The target is a bacterial DUF1883 domain-containing protein: MNFLHYELRLKKGDVVEVKIDKQANVQLLDEISFTNYKKGKKYSSIGGLSKDLLVKLTSPYKGLWHLVVDLGGHAGTVKASVQVNKG

The starting nanobody, numbered sequentially like the target: QVQLQESGGGLVAAGGSLRLSCAASGNIRNINEVGWYRQAPGKERELVASIGSLGSTFYADSVKGRFTISRDNAKNTVYLAMASLKPEDTAVYYCAARVVKRRGGTITLAMDFAYWGQGTQVTVSS

Co-folded model of the target and the binder:
């Protein structure tokens, strides 16, 4: 499954703003969850399927986070841009 | 753009070791992630290991504990150290890079690994 990916070092309360050009899954995953995501195993995340083209995800604790944007296995492409606002 | 050149492949006996190198040139500051893929004859290309710009690593279950991905930023080179090699590791190994565009604090993501090396053959004899 193709996905967009970007690594972010975040602190608690940092807001990740994501602009997408169409409906997509937009998620923040910690290291363990991102590994499971790539392996097709169960994982947890912040965010999910968004119909809104501006998505705001807030980091719940400091660490290395993985922003992932995908189409749930559906065909097509999505464009995303990312900006981080320190909280 | 980005150019990738693999090296370090060859013939090795089962149980042996090799280290692959992926040297990057061009607009390397835009590289977000480097992955090592492999393709055996008649099989689909599979992701073996990857390393992100902030150091996050991933390994396929088939190679975890035997392969190590690392990066030397001074040389703009990503390495795949392969130990305890098995005949089933025989494949052409490719490095690939995912890039981003950066403008004034905004980062634009691309979906595909856009840049690929030519590949290097690894053959593990029994």
């Amino acid at each position: 499954m193709n996905f967009l990916h970007y690594e972010l070092r975040l602190k608690k309360g940092d807001v990740v703003e994501v602009k997408i050009d169409k409906q997509a899954n937009v998620q923040l995953l910690d290291e363990i969850s991102f590994t499971n995501y790539k392996k097709g195993k169960k994982y947890s995340s912040i965010g999910g399927l968004s119909k809104d083209l501006l998505v705001k995800l807030t980091s719940p604790y400091k660490g290395l986070w993985h922003l992932v944007v995908d189409l749930g296995g559906h065909a097509g492409t999505v464009k995303a841009s990312v900006q981080v606002n320190k909280g | 753009q980005v150019q990738l050149q693999e090296s370090g492949g060859g013939l090795v006996a089962a149980g042996g070791s090799l280290r692959l190198s992926c040297a990057a040139s061009g607009n390397i500051r835009n590289i977000n992630e480097v992955g090592w893929y492999r393709q055996a004859p008649g099989k689909e290309r599979e992701l073996v290991a990857s390393i992100g710009s902030l150091g996050s690593t991933f390994y396929a279950d088939s190679v975890k504990g035997r392969f190590t991905i690392s990066r030397d930023n001074a040389k703009n080179t990503v390495y795949l150290a392969m130990a305890s090699l098995k005949p089933e590791d025989t494949a052409v190994y490719y490095c690939a890079a995912r890039v981003v565009k950066r403008r004034g604090g905004t980062i634009t993501l691309a979906m595909d690994f856009a840049y690929w090396g030519q590949g290097t053959q690894v053959t593990v004899s029994s």

All structures and binding outcomes here are computed predictions, and none has been measured in an assay.

What does mutating the binder's isoleucine 107 to histidine do to binding? It is predicted to reduce it. In the starting design, our reference, this CDR3 residue rests against the target's Tyr6 and pairs its backbone with Val82. The variant yields no reliable pose, so we can only infer that a polar ring suits the spot less than a greasy side chain.

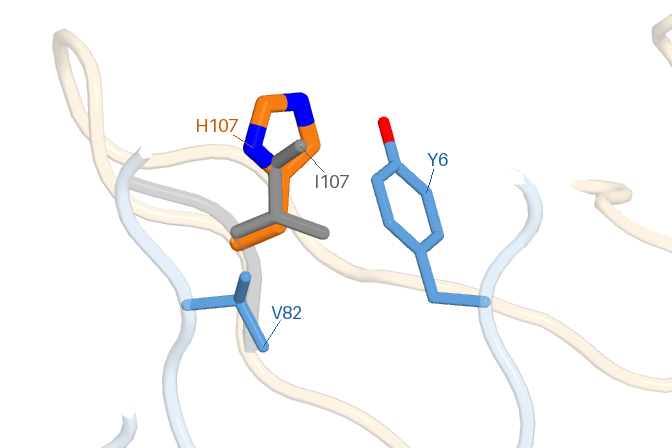
Isoleucine 107 to histidine near the target's Tyr6 and Val82, with the old side chain gray, the new one orange and target residues blue. Only one of the repeated predictions is pictured each time, with dashes for its possible hydrogen bonds; a bond that most other predictions lack is treated as absent in the text.

Does leucine 54 to isoleucine impair binding? Yes, predicted binding suffers. Either residue at this CDR2 position hydrogen-bonds through its backbone to the target's Glu7 and lies against Glu7, Leu8 and Leu64. The binder's Thr108 even gains a bond to the target's Ser81, so the contacts don't explain the drop.

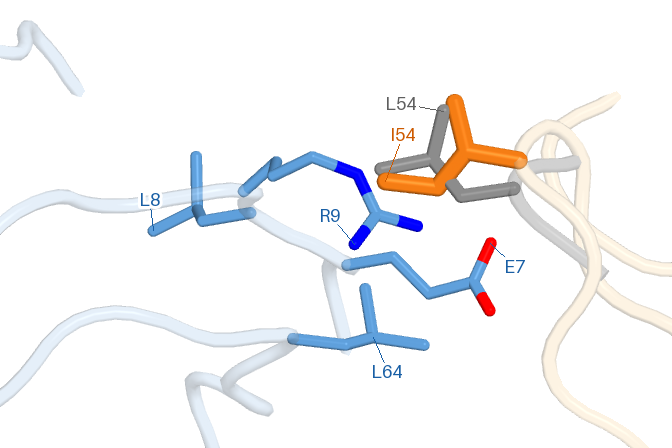
Leucine 54 to isoleucine, with the target's Glu7, Leu8 and Leu64.

Does phenylalanine 58 to tyrosine strengthen or weaken the complex? Neither, in the prediction. This CDR2 ring keeps touching the target's Lys38 and Lys39 and now reaches Thr35, while the binder's Thr106 bonds to the target's Gln83. The added hydroxyl seems tolerated but unrewarded, and phenylalanine stays.

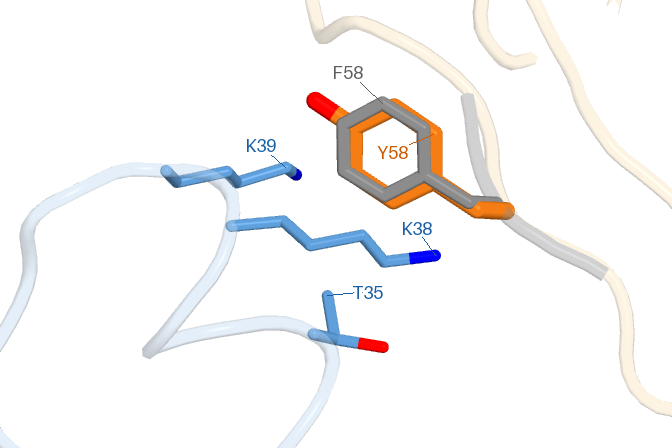
Phenylalanine 58 to tyrosine, with the target's Thr35, Lys38 and Lys39.

What comes of changing tyrosine 59 to aspartate? No meaningful shift is predicted. An acid might pair with the target's Lys39, but both residues only graze it, probably lying too far out on CDR2 to matter. The reference is unchanged.

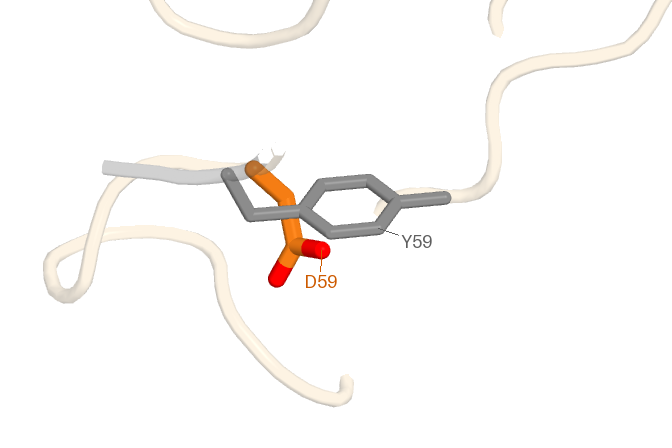
Tyrosine 59 to aspartate, with no target residue near enough to draw.

Does arginine 98 to tyrosine hurt binding? No, it greatly improves predicted binding, and this variant becomes the reference. The CDR3 arginine hydrogen-bonds to the backbone of the target's Phe3, whereas tyrosine makes no lasting contact.

The gains lie further along the loop: the binder's Thr106 and Thr108 engage the target's Ser81, and Ala110 meets Lys79, though Leu109 lets go of Val82. Trading a flexible, charged side chain for an aromatic one may help CDR3 settle along the target.

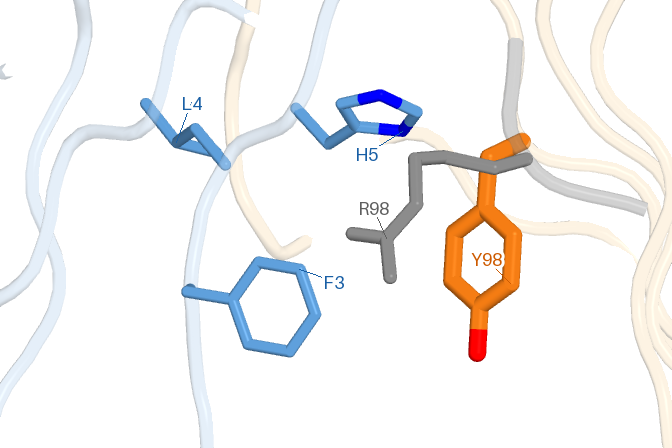
Arginine 98 to tyrosine, with the target's Phe3, Leu4 and His5.

Is the complex stronger or weaker with glycine 52 to glutamate? Far weaker, by prediction, so glycine stays. This CDR2 glycine only brushes the target's Glu7. Glutamate hydrogen-bonds to the target's His5 but presses its negative charge against Glu7, and the binder's Ser53 and Ser56 lose their backbone bonds to that residue. Repulsion and crowding probably outweigh the new bond.

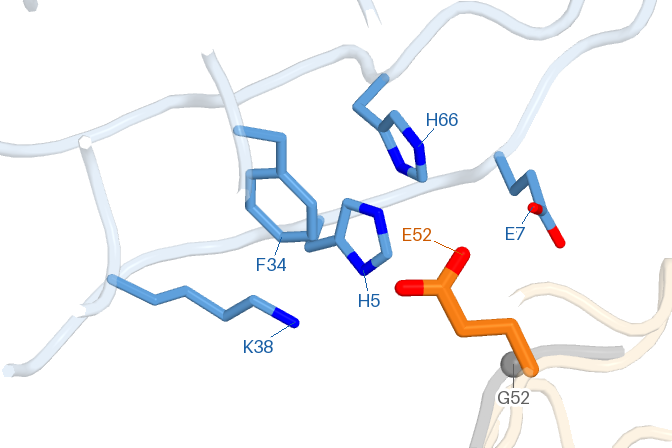
Glycine 52 to glutamate, with the target's His5, Glu7 and His66.

What is the outcome of serine 53 to arginine? A predicted improvement, which we carry forward. Serine holds the target's Glu7 through its backbone. Arginine keeps that bond, adds one to Glu7's own backbone, and both lies against and hydrogen-bonds to Tyr6. Its long stem and polar tip appear well matched to a tyrosine. Elsewhere, the binder's Met111 picks up the target's Val78.

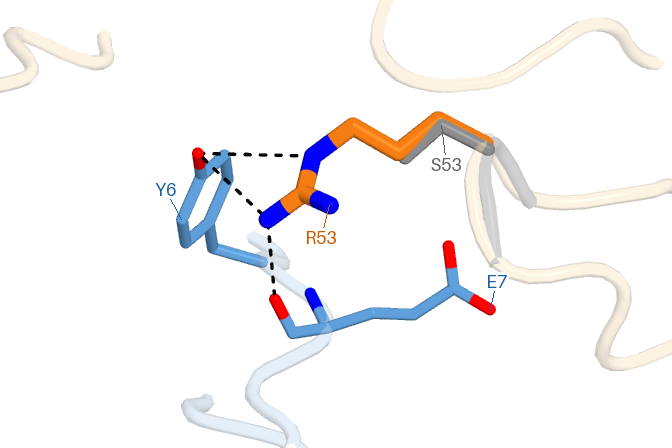
Serine 53 to arginine, with the target's Tyr6 and Glu7.

Does leucine 109 to valine impair binding? Yes, the prediction is worse, and leucine stays. Both CDR3 residues touch the target's Leu4 and Tyr6 and pair backbones with Ala80. The only contact lost is a distant one, between the binder's Asp61 and the target's Lys39. That explains little, though the shorter valine may fill this hydrophobic patch less snugly.

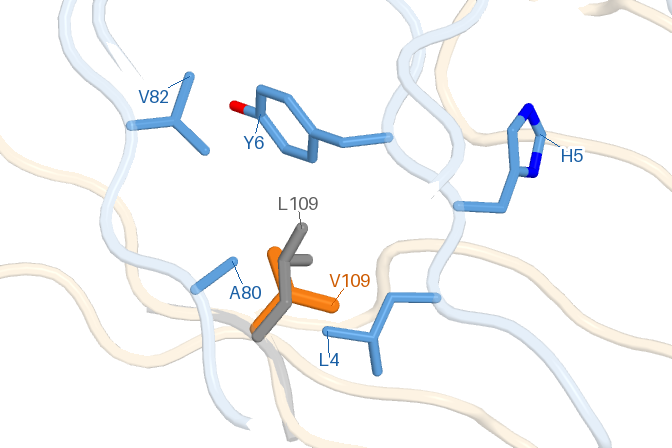
Leucine 109 to valine, with the target's Leu4, Tyr6 and Ala80.

Does threonine 108 to glutamine strengthen or weaken the complex? It is predicted to do neither, so the reference stands. This CDR3 threonine leans on the target's Lys79 and hydrogen-bonds to Ser81, while glutamine merely skims Ala80 and Ser81. Other contacts reshuffle, with the binder's Leu109 regaining the target's Val82. Threonine's own contacts look dispensable.

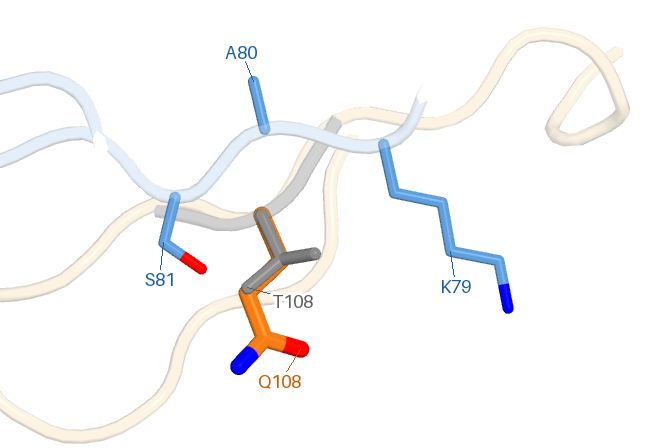
Threonine 108 to glutamine, with the target's Lys79, Ala80 and Ser81.

What happens when phenylalanine 58 to arginine is combined with threonine 106 to tryptophan? Predicted binding improves, and both mutations enter the reference. In CDR3, Thr106 touches only the target's Ser81, but the broad tryptophan ring covers Glu17, Lys19, Ser81, Val82 and Gln83, and hydrogen-bonds to Gln83. In CDR2, Arg58 keeps the target's Lys38 and trades Lys39 for Phe3.

The binder's Thr57 also gains a backbone bond to Lys38 and its Tyr98 reaches Met1, while its Glu33 loses a bond to His5 and its Asp61 a salt bridge to Lys39. Tryptophan's wider footprint is a tempting explanation, but neither mutation is tested alone.

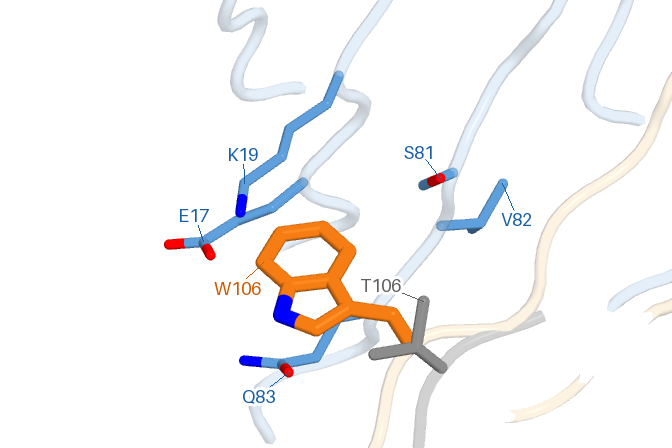
Threonine 106 to tryptophan, with the target's Glu17, Lys19, Ser81, Val82 and Gln83.

Does arginine 58 to valine harm binding? Yes, it is predicted to, and arginine stays. Valine still meets the target's Lys38 but falls short of Phe3. Since phenylalanine, tyrosine and arginine all serve here, reach may matter more than charge.

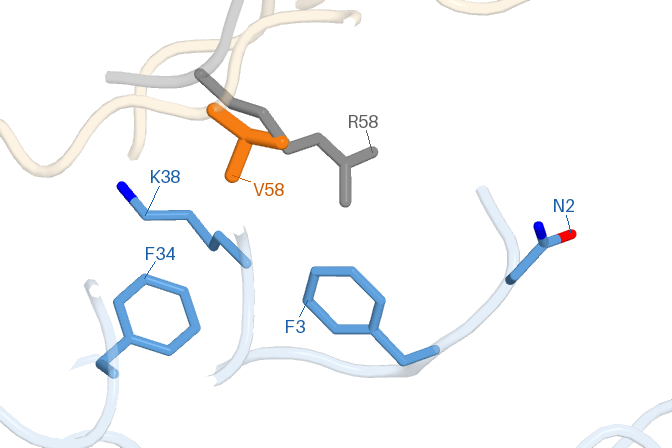
Arginine 58 to valine, with the target's Phe3 and Lys38.

Does methionine 111 to leucine tighten or loosen the complex? Neither, as modelled, so methionine remains. This CDR3 residue nestles against the target's Phe3, Leu4 and Thr77, whereas leucine touches Asn2 and Leu4. Either hydrophobic side chain seems adequate, perhaps because both cover Leu4.

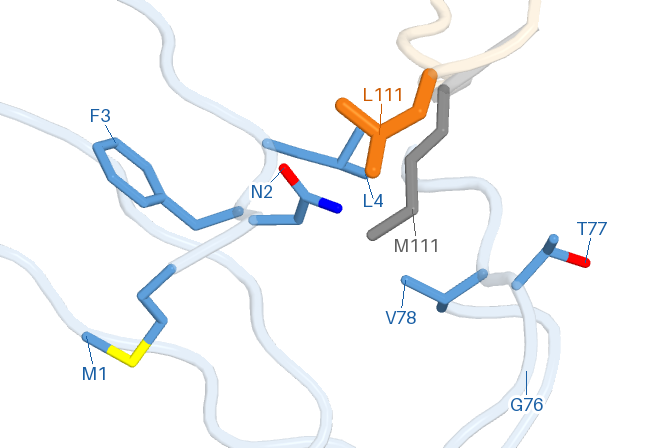
Methionine 111 to leucine, with the target's Asn2, Phe3, Leu4 and Thr77.

How does isoleucine 107 to valine affect binding? The prediction hardly moves, and the reference is kept. Valine preserves the contact with the target's Tyr6 and the backbone pairing with Val82. Unlike histidine, it shares isoleucine's nonpolar, beta-branched character, which suits an extended strand and may be what this position needs.

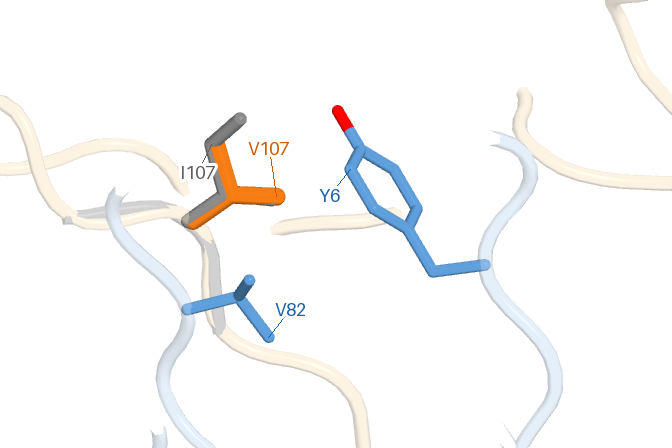
Isoleucine 107 to valine, with the target's Tyr6 and Val82.

Do asparagine 32 to phenylalanine and threonine 108 to asparagine together impair binding? Yes, predicted binding falls, and neither is kept. In CDR1, phenylalanine still touches the target's Tyr6 but cannot make asparagine's hydrogen bond to the His5 backbone. Asn108 keeps threonine's bond to the target's Ser81. Suspicion falls on position 32, although this pair cannot separate the effects.

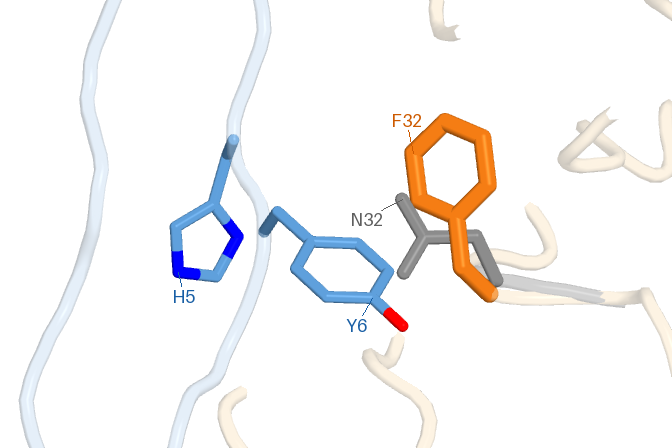
Asparagine 32 to phenylalanine, with the target's His5 and Tyr6.

Does serine 56 to leucine strengthen or weaken the complex? It weakens the modelled complex greatly, so serine stays. This CDR2 serine hydrogen-bonds to the target's Glu7 through both hydroxyl and backbone, whereas leucine only rests against Glu7 and Leu64. Its binder neighbors suffer too: Leu54 loses the target's Leu64, Gly55 its bond to Glu7, and Thr57 its bond to Lys38. A bulky, nonpolar group apparently disrupts the loop that cradles the carboxylate.

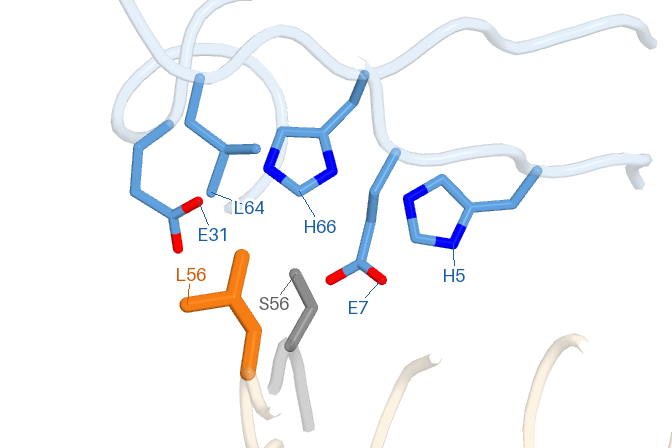
Serine 56 to leucine, with the target's Glu7 and Leu64.

What is the effect of glycine 52 to aspartate together with arginine 53 to leucine? A large predicted reduction, and both are dropped. The pose shifts, and neither new residue holds on to the target. Arginine's bonds to the target's Tyr6 and Glu7 vanish, as do those from the binder's Leu54 and Gly55 to Glu7. An acid at 52 echoes the glutamate variant, but losing arginine could also be responsible.

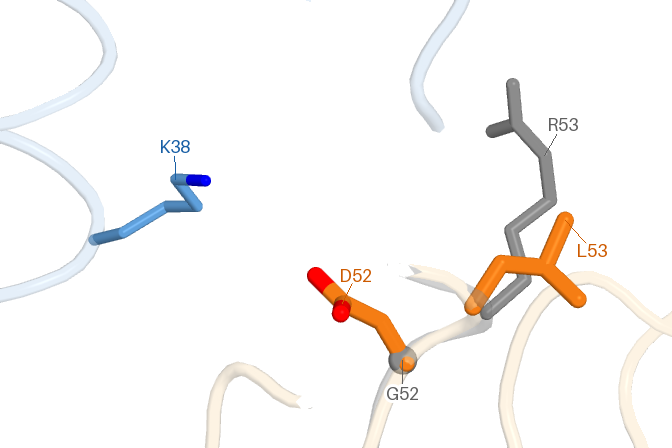
Glycine 52 to aspartate and arginine 53 to leucine, with the old binder laid onto the new pose and the target's Lys38 shown.

Does glycine 55 to arginine impair binding? No, predicted binding is left intact, and the reference holds. This CDR2 position bonds to the target's Glu7 through its backbone, which arginine does equally well. The new positive charge forms no salt bridge and seems to add nothing.

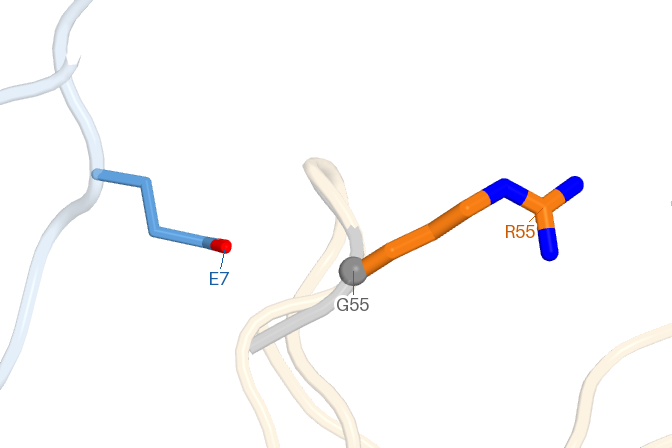
Glycine 55 to arginine, with the target's Glu7.

Is the complex stronger or weaker with tyrosine 98 to tryptophan? Neither, according to the prediction, so tyrosine stays. Tryptophan gives up tyrosine's contact with the target's Met1, while the binder's Met111 gains Asn2. This fits the idea that an aromatic residue here helps indirectly, perhaps by supporting CDR3.

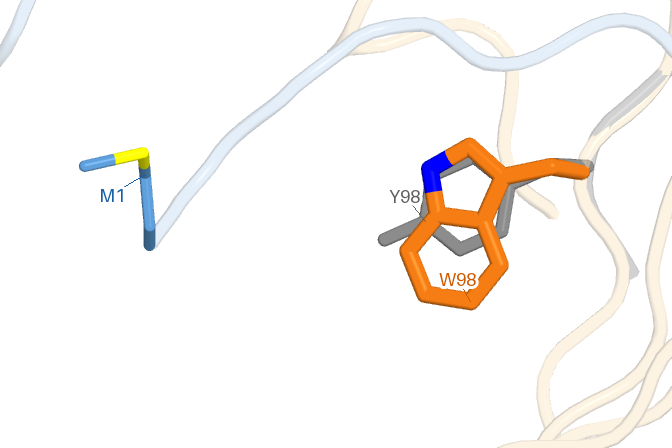
Tyrosine 98 to tryptophan, with the target's Met1.

The best design overall combines serine 53 to arginine, phenylalanine 58 to arginine, arginine 98 to tyrosine and threonine 106 to tryptophan. It is predicted to bind far better than the start, with a confidently modelled interface.

Its sequence is: QVQLQESGGGLVAAGGSLRLSCAASGNIRNINEVGWYRQAPGKERELVASIGRLGSTRYADSVKGRFTISRDNAKNTVYLAMASLKPEDTAVYYCAAYVVKRRGGWITLAMDFAYWGQGTQVTVSS

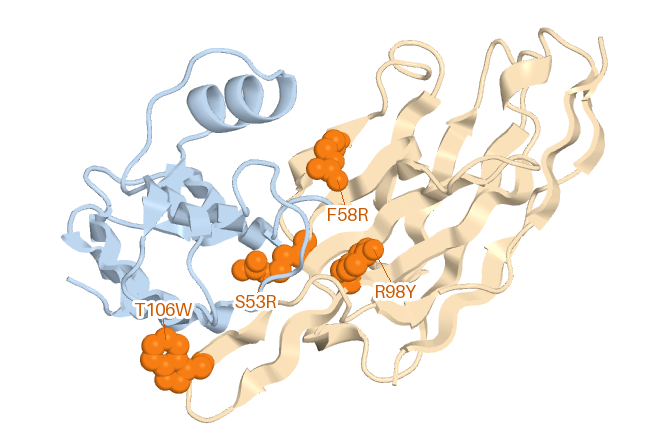
The final complex, with the target pale blue, the binder pale orange and the mutated side chains as orange spheres.

So what does this target want? The predictions favor a binder that surrounds the target's Glu7 with hydrogen bonds from CDR2 positions 53 to 56. That means glycine at 52, arginine at 53 to engage Tyr6 as well, leucine at 54 and a small, polar serine at 56. A long side chain suits 58, beside the target's Lys38, and asparagine is the safer choice at 32.

In CDR3, they favor backbone pairing with the target's Ala80 and Val82, with hydrophobic side chains over Leu4 and Tyr6: isoleucine or valine at 107, leucine at 109, and methionine or leucine at 111. An aromatic residue is preferred to arginine at 98, and tryptophan at 106 is promising, though tested only alongside arginine 58. Positions 55, 59 and 108 appear more forgiving.

The predictions argue against an acid at 52, leucine at 56, histidine at 107, isoleucine at 54, and shortening 58 or 109 to valine. Above all, avoid disturbing the hydrogen bonds around the target's Glu7, which break in each of the largest predicted losses.